The target is an immunoglobulin I-set domain-containing protein from Clupeocephala.

Target sequence: MEGFVETERSQVVSQGDAALIHPPQIHSFPRPGITWFRDGRKIPPSNRIAITLENTLVILSAVAPDAGRYYAQAVNDKNGENKTSHPVVLNIESK

Starting nanobody, numbered sequentially along the chain: QVQLQESGGGLVQAGGSLRLSCAASGNEELILIMGWYRQAPGKEREFVAAILEGGHPIYADSVKGRFTISRDNAKNTVYLQMNSLKPEDTAVYYCASLYIRYWGQGTQVTVSS

Folding the sequences together gives this model.
Amino acid sequence: MEGFVETERSQVVSQGDAALIHPPQIHSFPRPGITWFRDGRKIPPSNRIAITLENTLVILSAVAPDAGRYYAQAVNDKNGENKTSHPVVLNIESK
Amino acid sequence: QVQLQESGGGLVQAGGSLRLSCAASGNEELILIMGWYRQAPGKEREFVAAILEGGHPIYADSVKGRFTISRDNAKNTVYLQMNSLKPEDTAVYYCASLYIRYWGQGTQVTVSS
Repeated sequence: MEGFVETERSQVVSQGDAALIHPPQIHSFPRPGITWFRDGRKIPPSNRIAITLENTLVILSAVAPDAGRYYAQAVNDKNGENKTSHPVVLNIESK
Repeated sequence: QVQLQESGGGLVQAGGSLRLSCAASGNEELILIMGWYRQAPGKEREFVAAILEGGHPIYADSVKGRFTISRDNAKNTVYLQMNSLKPEDTAVYYCASLYIRYWGQGTQVTVSS
């Protein structure tokens, strides 16, 4: 599994607005499983946070605790290899 | 120029239905991830529903089973069908393009008992 292609490092989003965090491109066959993390913890499922078919993390309405370092872990299901993307820092501005 | 135009708001009695529309113009990517948000007086704006790439809908718990989001790609329009309306649904409803983080001006929905 080839590693991620890193393209984005940080974002600032206003409280209440949406945030989109794209995974860097990764070249793997078969396609890897993608899991998202914030500050070292797997992001829990919620009705505010969705993952698109293209593995973009969508925060539907940002709140202050959403701030942090977001990264993706890609796992090749066939051989168990994994790669971790460089973190994107999300900052939340209060209104 | 990107524009979102909401329509379909109004006054309705509890138990009734309304259909909100959000017509989008600008570029085709702006409707890839669309959402509806609402803000009641004295409350923070809250998420209502979104429709993701491929048409997958997501709903806030408070509206599941009563609201349906849909998209008509030929018209670049996103709809929110609101059934079984309650006084608690009274708010200004905003359409949003989540892909570019752009918000409409809002349409008022008032549900009377």

All structures and binding changes described here are predictions of how each variant meets the target, and none has been measured.

Carrying L98I and Y99R in CDR3, the nanobody forms a complex that is predicted to be more stable than the starting one. Binder Y99 only grazes target L20, whereas arginine packs against that leucine and forms a salt bridge with target E54. Its long aliphatic stem and charged tip plausibly suit a spot where a hydrophobic residue lies near an acid. At binder position 98, the contact moves from target A18 to target L60. CDR2 also engages more closely: binder A50 meets target L60, and binder E53 packs on target L53 and hydrogen bonds to its backbone. The salt bridge is an attractive explanation, though the two substitutions are not tested apart. Both go into the current lead.

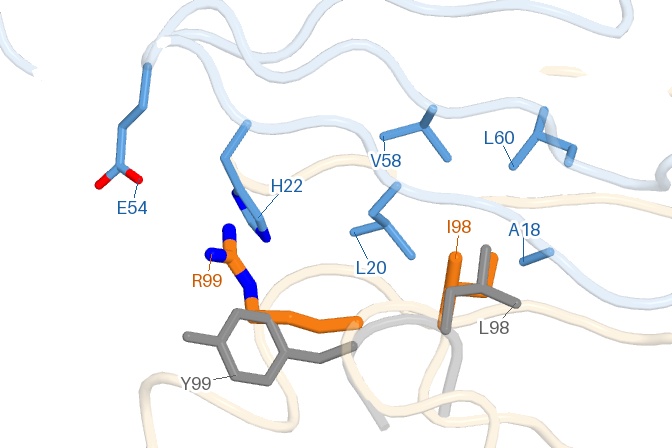
L98I and Y99R near target A18, L20, E54 and L60, with old side chains in gray, new ones in orange and target residues in blue. Here and below, any dashes link polar atoms that lie close in one sampled model; the description keeps to bonds found in a majority of the models.

Consider E53D and I58Y in CDR2, together with the reversion I98L, which are predicted to improve binding over the current lead. Tyrosine at binder position 58 keeps the isoleucine's contacts with target N47 and L60 and adds target A50, as a broad ring might on a strand face of small side chains. Binder D53 holds target L53 just as the glutamate does, and in this model the shorter acid avoids a close approach to the like-charged target E54. Binder L98 returns to target A18, while binder R101 and W103 lose their packing on target A18 and D17, respectively. The wider coverage at position 58 may outweigh those losses. All three substitutions carry forward.

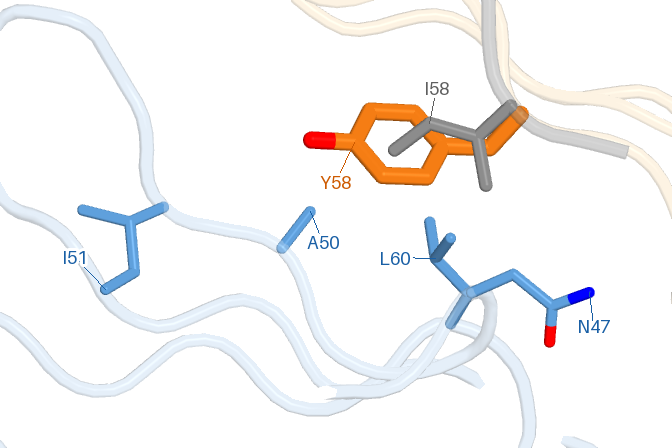
I58Y beside target N47, A50, I51 and L60.

L32S and I33L in CDR1, H56R in CDR2 and R101L in CDR3: a better binder, by prediction. The clearest change is at binder position 101, where arginine's hydrogen bond to the backbone of target A18 gives way to leucine packing on target A18 and L20. These nonpolar side chains are natural partners for a leucine, and covering them may be worth more than an exposed hydrogen bond, even though binder L98 loses its packing on target A18. Binder position 33 rests on target T52 with either side chain, and positions 32 and 56 have no lasting contact before or after. The four substitutions join the current lead as a group.

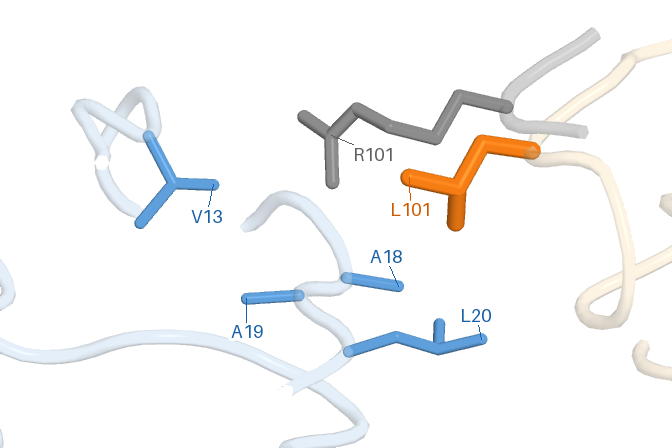
R101L beside target V13, A18, A19 and L20.

A quick pass on A50G and L52W, both in CDR2, suggests that they hurt predicted binding badly. In the current lead, binder A50 lightly brushes target L60, and binder L52 does the same to target A50 and I51. The variant cannot be placed reliably on the target, so there are no new contacts to interpret. Tryptophan may be too bulky so near the target's strand, and glycine may loosen the base of CDR2. Neither is kept.

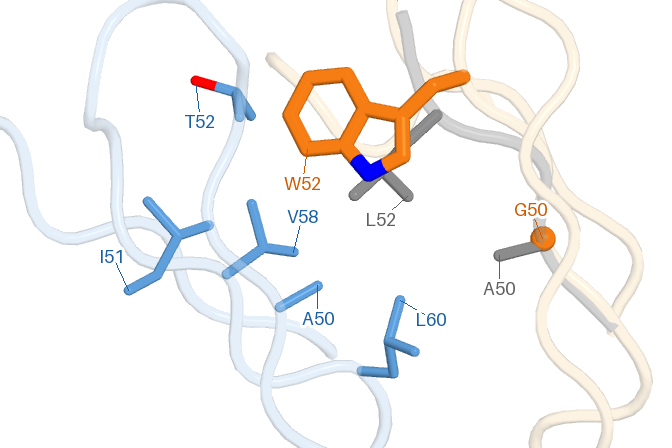
L52W and A50G overlaid on the earlier design's pose, near target A50, I51, T52 and L60.

Combining D53E, G54L, P57K and Y58F in CDR2 yields a binder that is expected to grip the target about as firmly as the current lead. Binder F58 covers target N47, A50 and L60 just as tyrosine does, which suggests that the ring matters more than the hydroxyl. Binder E53 keeps its packing and backbone hydrogen bond with target L53, but loses target T52 and lies near the like-charged target E54. Binder L54 packs on target L53, which glycine only skims, and position 57 stays out of contact. Elsewhere, binder R56 gains a hydrogen bond to the backbone of target I51, while binder D61 loses one to target N47. Gains and losses may cancel, and the current lead stands.

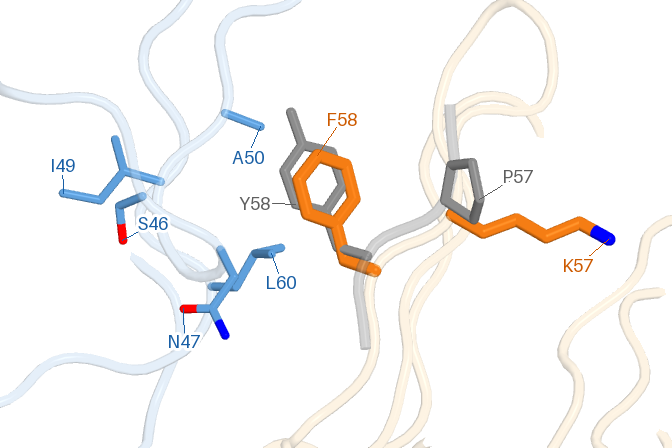
Y58F and P57K near target S46, N47, A50 and L60.

With E28P and E29W in CDR1 and G54S in CDR2, the modelled complex appears more stable than that of the current lead. Serine turns the glancing contact of binder G54 into packing on target L53. Leucine makes that contact too, in a variant with no net gain, so it may not be the whole explanation. Binder position 28 stays clear of the target, and W29 comes just within reach of target E54, which E29 does not contact. Removing two acids from a loop near that glutamate could ease repulsion, and proline could stiffen CDR1. All three substitutions are carried forward.

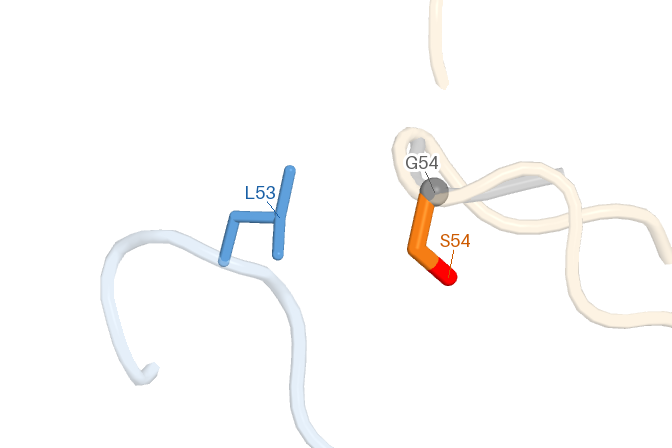
G54S next to target L53.

Take L52F, Y58I and Y59S around CDR2, with R99K in CDR3, which worsen predicted binding sharply. Binder I58 still meets target N47 and L60 but gives up target A50. Binder F52 packs on target A50 as leucine does, and position 59 remains at the fringe of target N47. Binder K99 preserves the salt bridge with target E54 and adds packing on target T52. The larger loss is at unchanged residues: binder D53 and S54 both let go of target L53, backbone hydrogen bond included. The altered side chains may shift CDR2 enough to lift its tip, and the surviving salt bridge does not compensate. The variant is dropped.

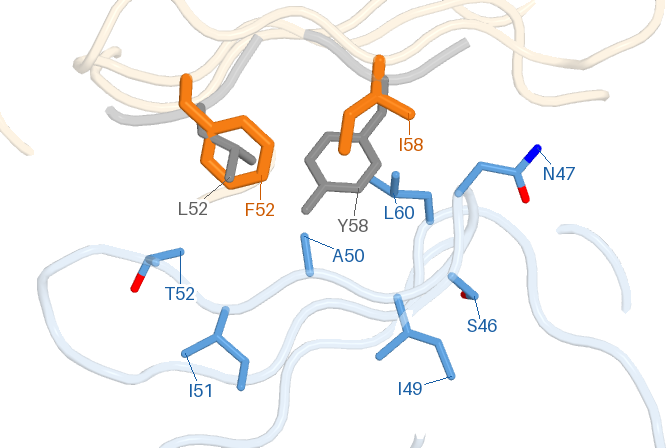
Y58I and L52F near target N47, A50, T52 and L60.

G55D in CDR2 and I100V in CDR3: essentially no change in predicted binding. Neither binder position has a persistent contact with the target, before or after. An added charge and a slightly smaller hydrophobic side chain seem tolerable at these sites, probably because they lie outside the interface. The current lead keeps G55 and I100.

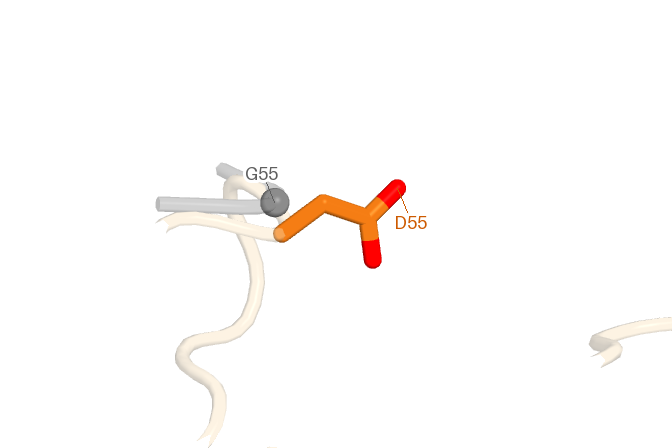
G55D, with no target residue near enough to be drawn.

On a quick pass, W29E and L33T in CDR1, L52Y in CDR2 and R99K in CDR3 seem to hurt computed binding severely. In the current lead, binder L33 packs on target T52, L52 packs on target A50, R99 pairs with target E54, and W29 grazes the same acid. The variant has no dependable binding pose. It restores a negative charge near target E54, makes position 33 smaller and more polar, and again puts an aromatic ring at position 52. Any of these could contribute, and none is retained.

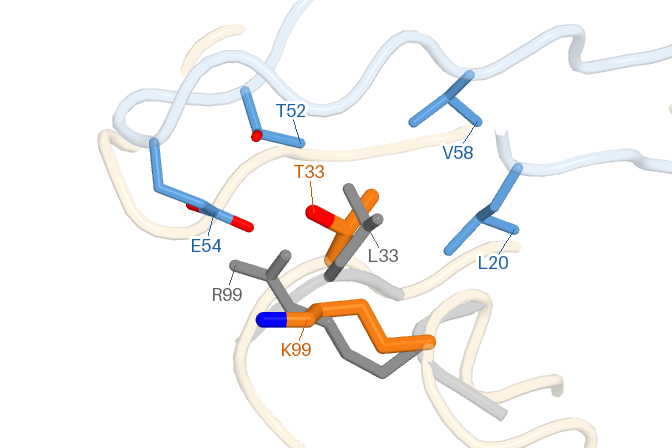
R99K and L33T overlaid on the earlier design's pose, near target L20, T52, E54 and V58.

Introducing W29Y, A50Y and L98D, one in each CDR, yields a binder predicted to grip the target far less firmly than the current lead. Binder A50 sits against target L60 in the lead, L98 lies loosely among target A18, L20 and L60, and W29 is marginal to target E54. No convincing arrangement emerges for the variant. A tyrosine may not fit where alanine already reaches the target, and an aspartate would be costly to bury among nonpolar side chains. The current lead is unchanged.

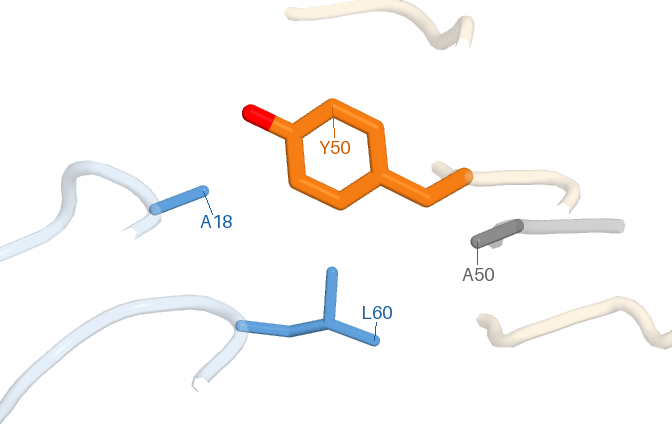
A50Y near target A18 and L60.

Bearing L33I, D53Q, L98M and L101P, spread over the three CDRs, the complex appears much less stable in the model than that of the current lead. Its pose is too uncertain to show contacts. The substitutions affect the binder's hold on target T52 through L33, on target T52 and L53 through D53, and on target A18 and L20 through L101 and, more faintly, L98. Isoleucine at position 33 is compatible with earlier leads, making it a less likely cause. Proline is more suspect, since it shortens a packing side chain and constrains the CDR3 backbone. The whole set is discarded.

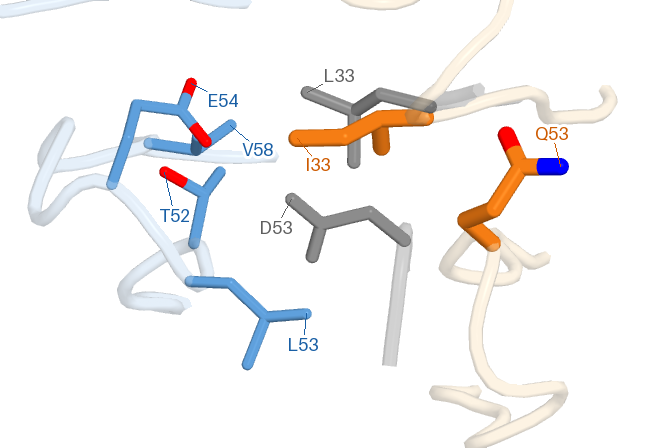
L33I and D53Q overlaid on the earlier design's pose, near target T52, L53, E54 and V58.

Now consider I31L in CDR1 and I100V in CDR3, which tend to worsen predicted binding. Neither position holds the target in either design, so direct contacts do not explain the result. Elsewhere, binder L33 gains packing on target V58, but the salt bridge from binder R45 to target D17 disappears. So do the packing of binder L52 on target A50 and the hydrogen bond from binder D53 to the backbone of target L53. Because I100V also occurs in a neutral variant, an indirect effect of I31L on loop shape is the likelier cause, though it is not tested alone. Neither is adopted.

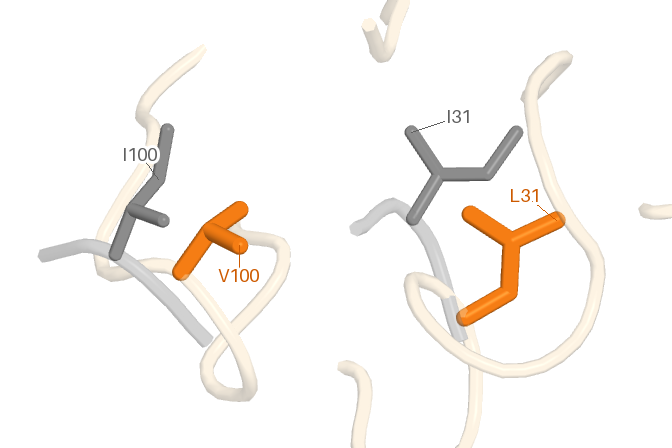
I100V and I31L, with no target residue close enough to show.

L52R, D53G and Y59Q in and around CDR2: a worse binder, according to the model. The nanobody docks in a different pose. Binder R52 trades leucine's packing on target A50 for packing on target N47 and hydrogen bonds to the backbones of target N47 and I49. Binder G53 has none of the aspartate's contacts with target T52 and L53, and position 59 moves from the edge of target N47 to the edge of target G16. The new hydrogen bonds apparently do not make up for the original fit, so the current lead stays.

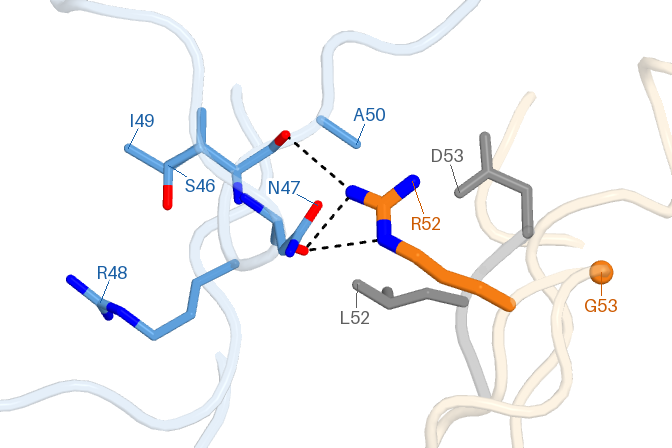
L52R and D53G near target N47, R48, I49 and A50, with the old binder laid onto the new pose.

A quick look at A50R, D53N and Y58K in CDR2, with L101M in CDR3, points to a large loss of predicted binding. The model finds no trustworthy placement for this variant. In the current lead, binder A50 and Y58 both pack on target L60, with Y58 also covering target N47 and A50. Two long cationic side chains would be poor replacements on this largely nonpolar surface. The milder substitutions may also disturb the contacts of binder D53 with target T52 and L53, and of binder L101 with target A18 and L20. None goes forward.

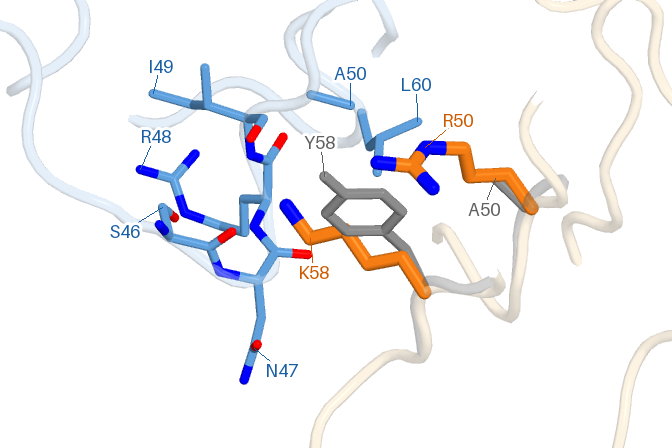
Y58K and A50R overlaid on the earlier design's pose, near target N47, R48, A50 and L60.

Substituting L33V in CDR1, S54K and Y58L in CDR2 and L98F in CDR3 yields a binder expected to hold the target much less firmly than the current lead. No well-defined complex results. Valine may fall short of target T52, which binder L33 reaches, and lysine puts a charge where binder S54 meets target L53. Leucine lacks the ring that binder Y58 spreads over target N47, A50 and L60, while phenylalanine at position 98 may crowd target A18, L20 and L60. These effects cannot be separated, and the variant is set aside.

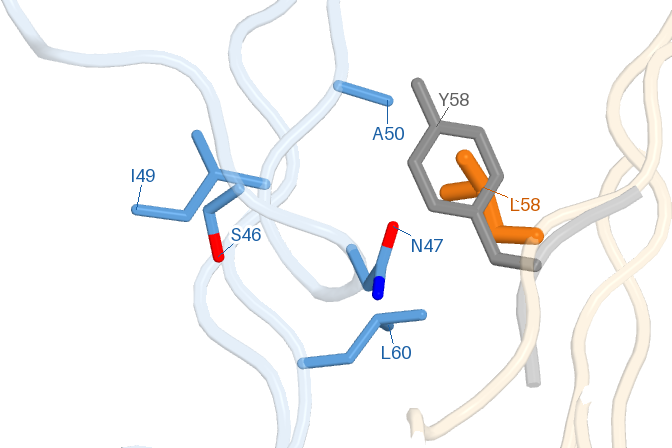
Y58L near target S46, N47, A50 and L60.

Carrying W29T, D53L, S54D and L98I across the three CDRs, the complex is predicted to be far less stable than that of the current lead. Leucine at binder position 53 loses the aspartate's packing on target T52 and L53, along with the backbone hydrogen bond, which its side chain could not supply. Binder D54 only skims target L53, T29 loses the faint contact with target E54, and L52 comes off target A50. Binder I98 packs on target L60 and L33 gains target V58, but these additions seem insufficient once CDR2 loosens. The substitutions are not kept.

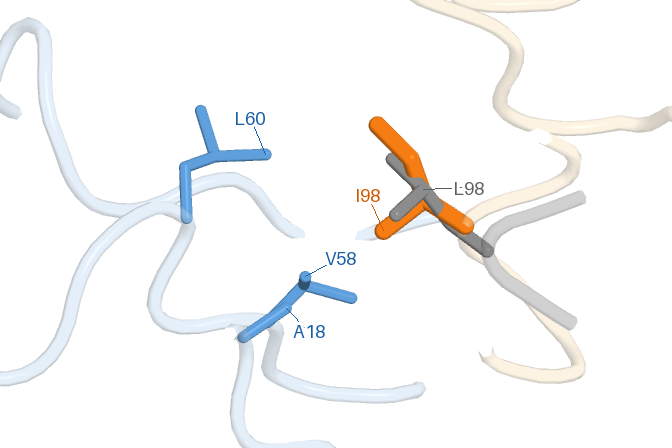
L98I near target A18, V58 and L60.

The best design overall is the lead completed by E28P, E29W and G54S, which also carries L32S, I33L, E53D, H56R, I58Y, Y99R and R101L. It is predicted to bind far better than the starting nanobody, although confidence in its modelled interface is only moderate.

Final sequence: QVQLQESGGGLVQAGGSLRLSCAASGNPWLISLMGWYRQAPGKEREFVAAILDSGRPYYADSVKGRFTISRDNAKNTVYLQMNSLKPEDTAVYYCASLRILYWGQGTQVTVSS

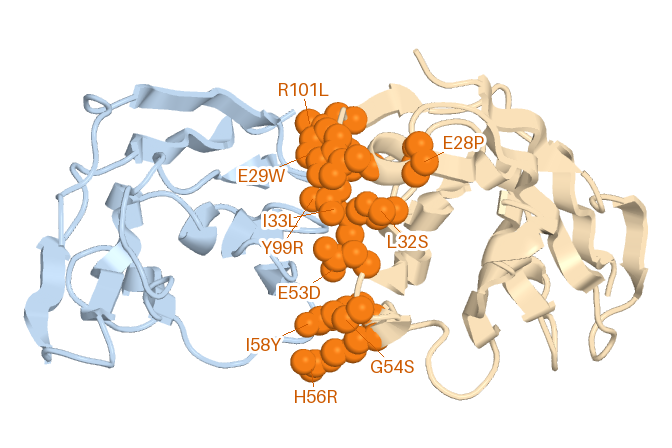
The whole final complex, with the target in pale blue, the binder in pale orange and side chains that differ from the start as orange spheres.

The predictions favor a binder that surrounds target L60 and holds the target's T52 to E54 segment. In the framework, binder Y37 hydrogen bonds to the backbone of target L60, F47 packs on target L60 and S61, R45 pairs with target D17, and E44 rests against target K95. In CDR2, the favored side chains are alanine at 50 against target L60, leucine at 52 against target A50, and an aromatic ring at 58 across target N47, A50 and L60. Aspartate or glutamate at binder position 53 supports the backbone hydrogen bond to target L53, despite the nearby target E54, and serine at 54 adds packing. Leucine or isoleucine at binder position 33 covers target T52. In CDR3, the predictions favor arginine at 99 for target E54, leucine at 101 for target A18 and L20, and leucine or isoleucine at 98.

They disfavor variants that replace binder A50, enlarge L52, remove the acid at 53 or the ring at 58, or put a charge on the nonpolar patch around target L60. Even conservative substitutions outside the interface can accompany a loss of predicted binding. Since every variant combines substitutions, these preferences are inferences about individual positions, and they are best supported where the same pattern recurs.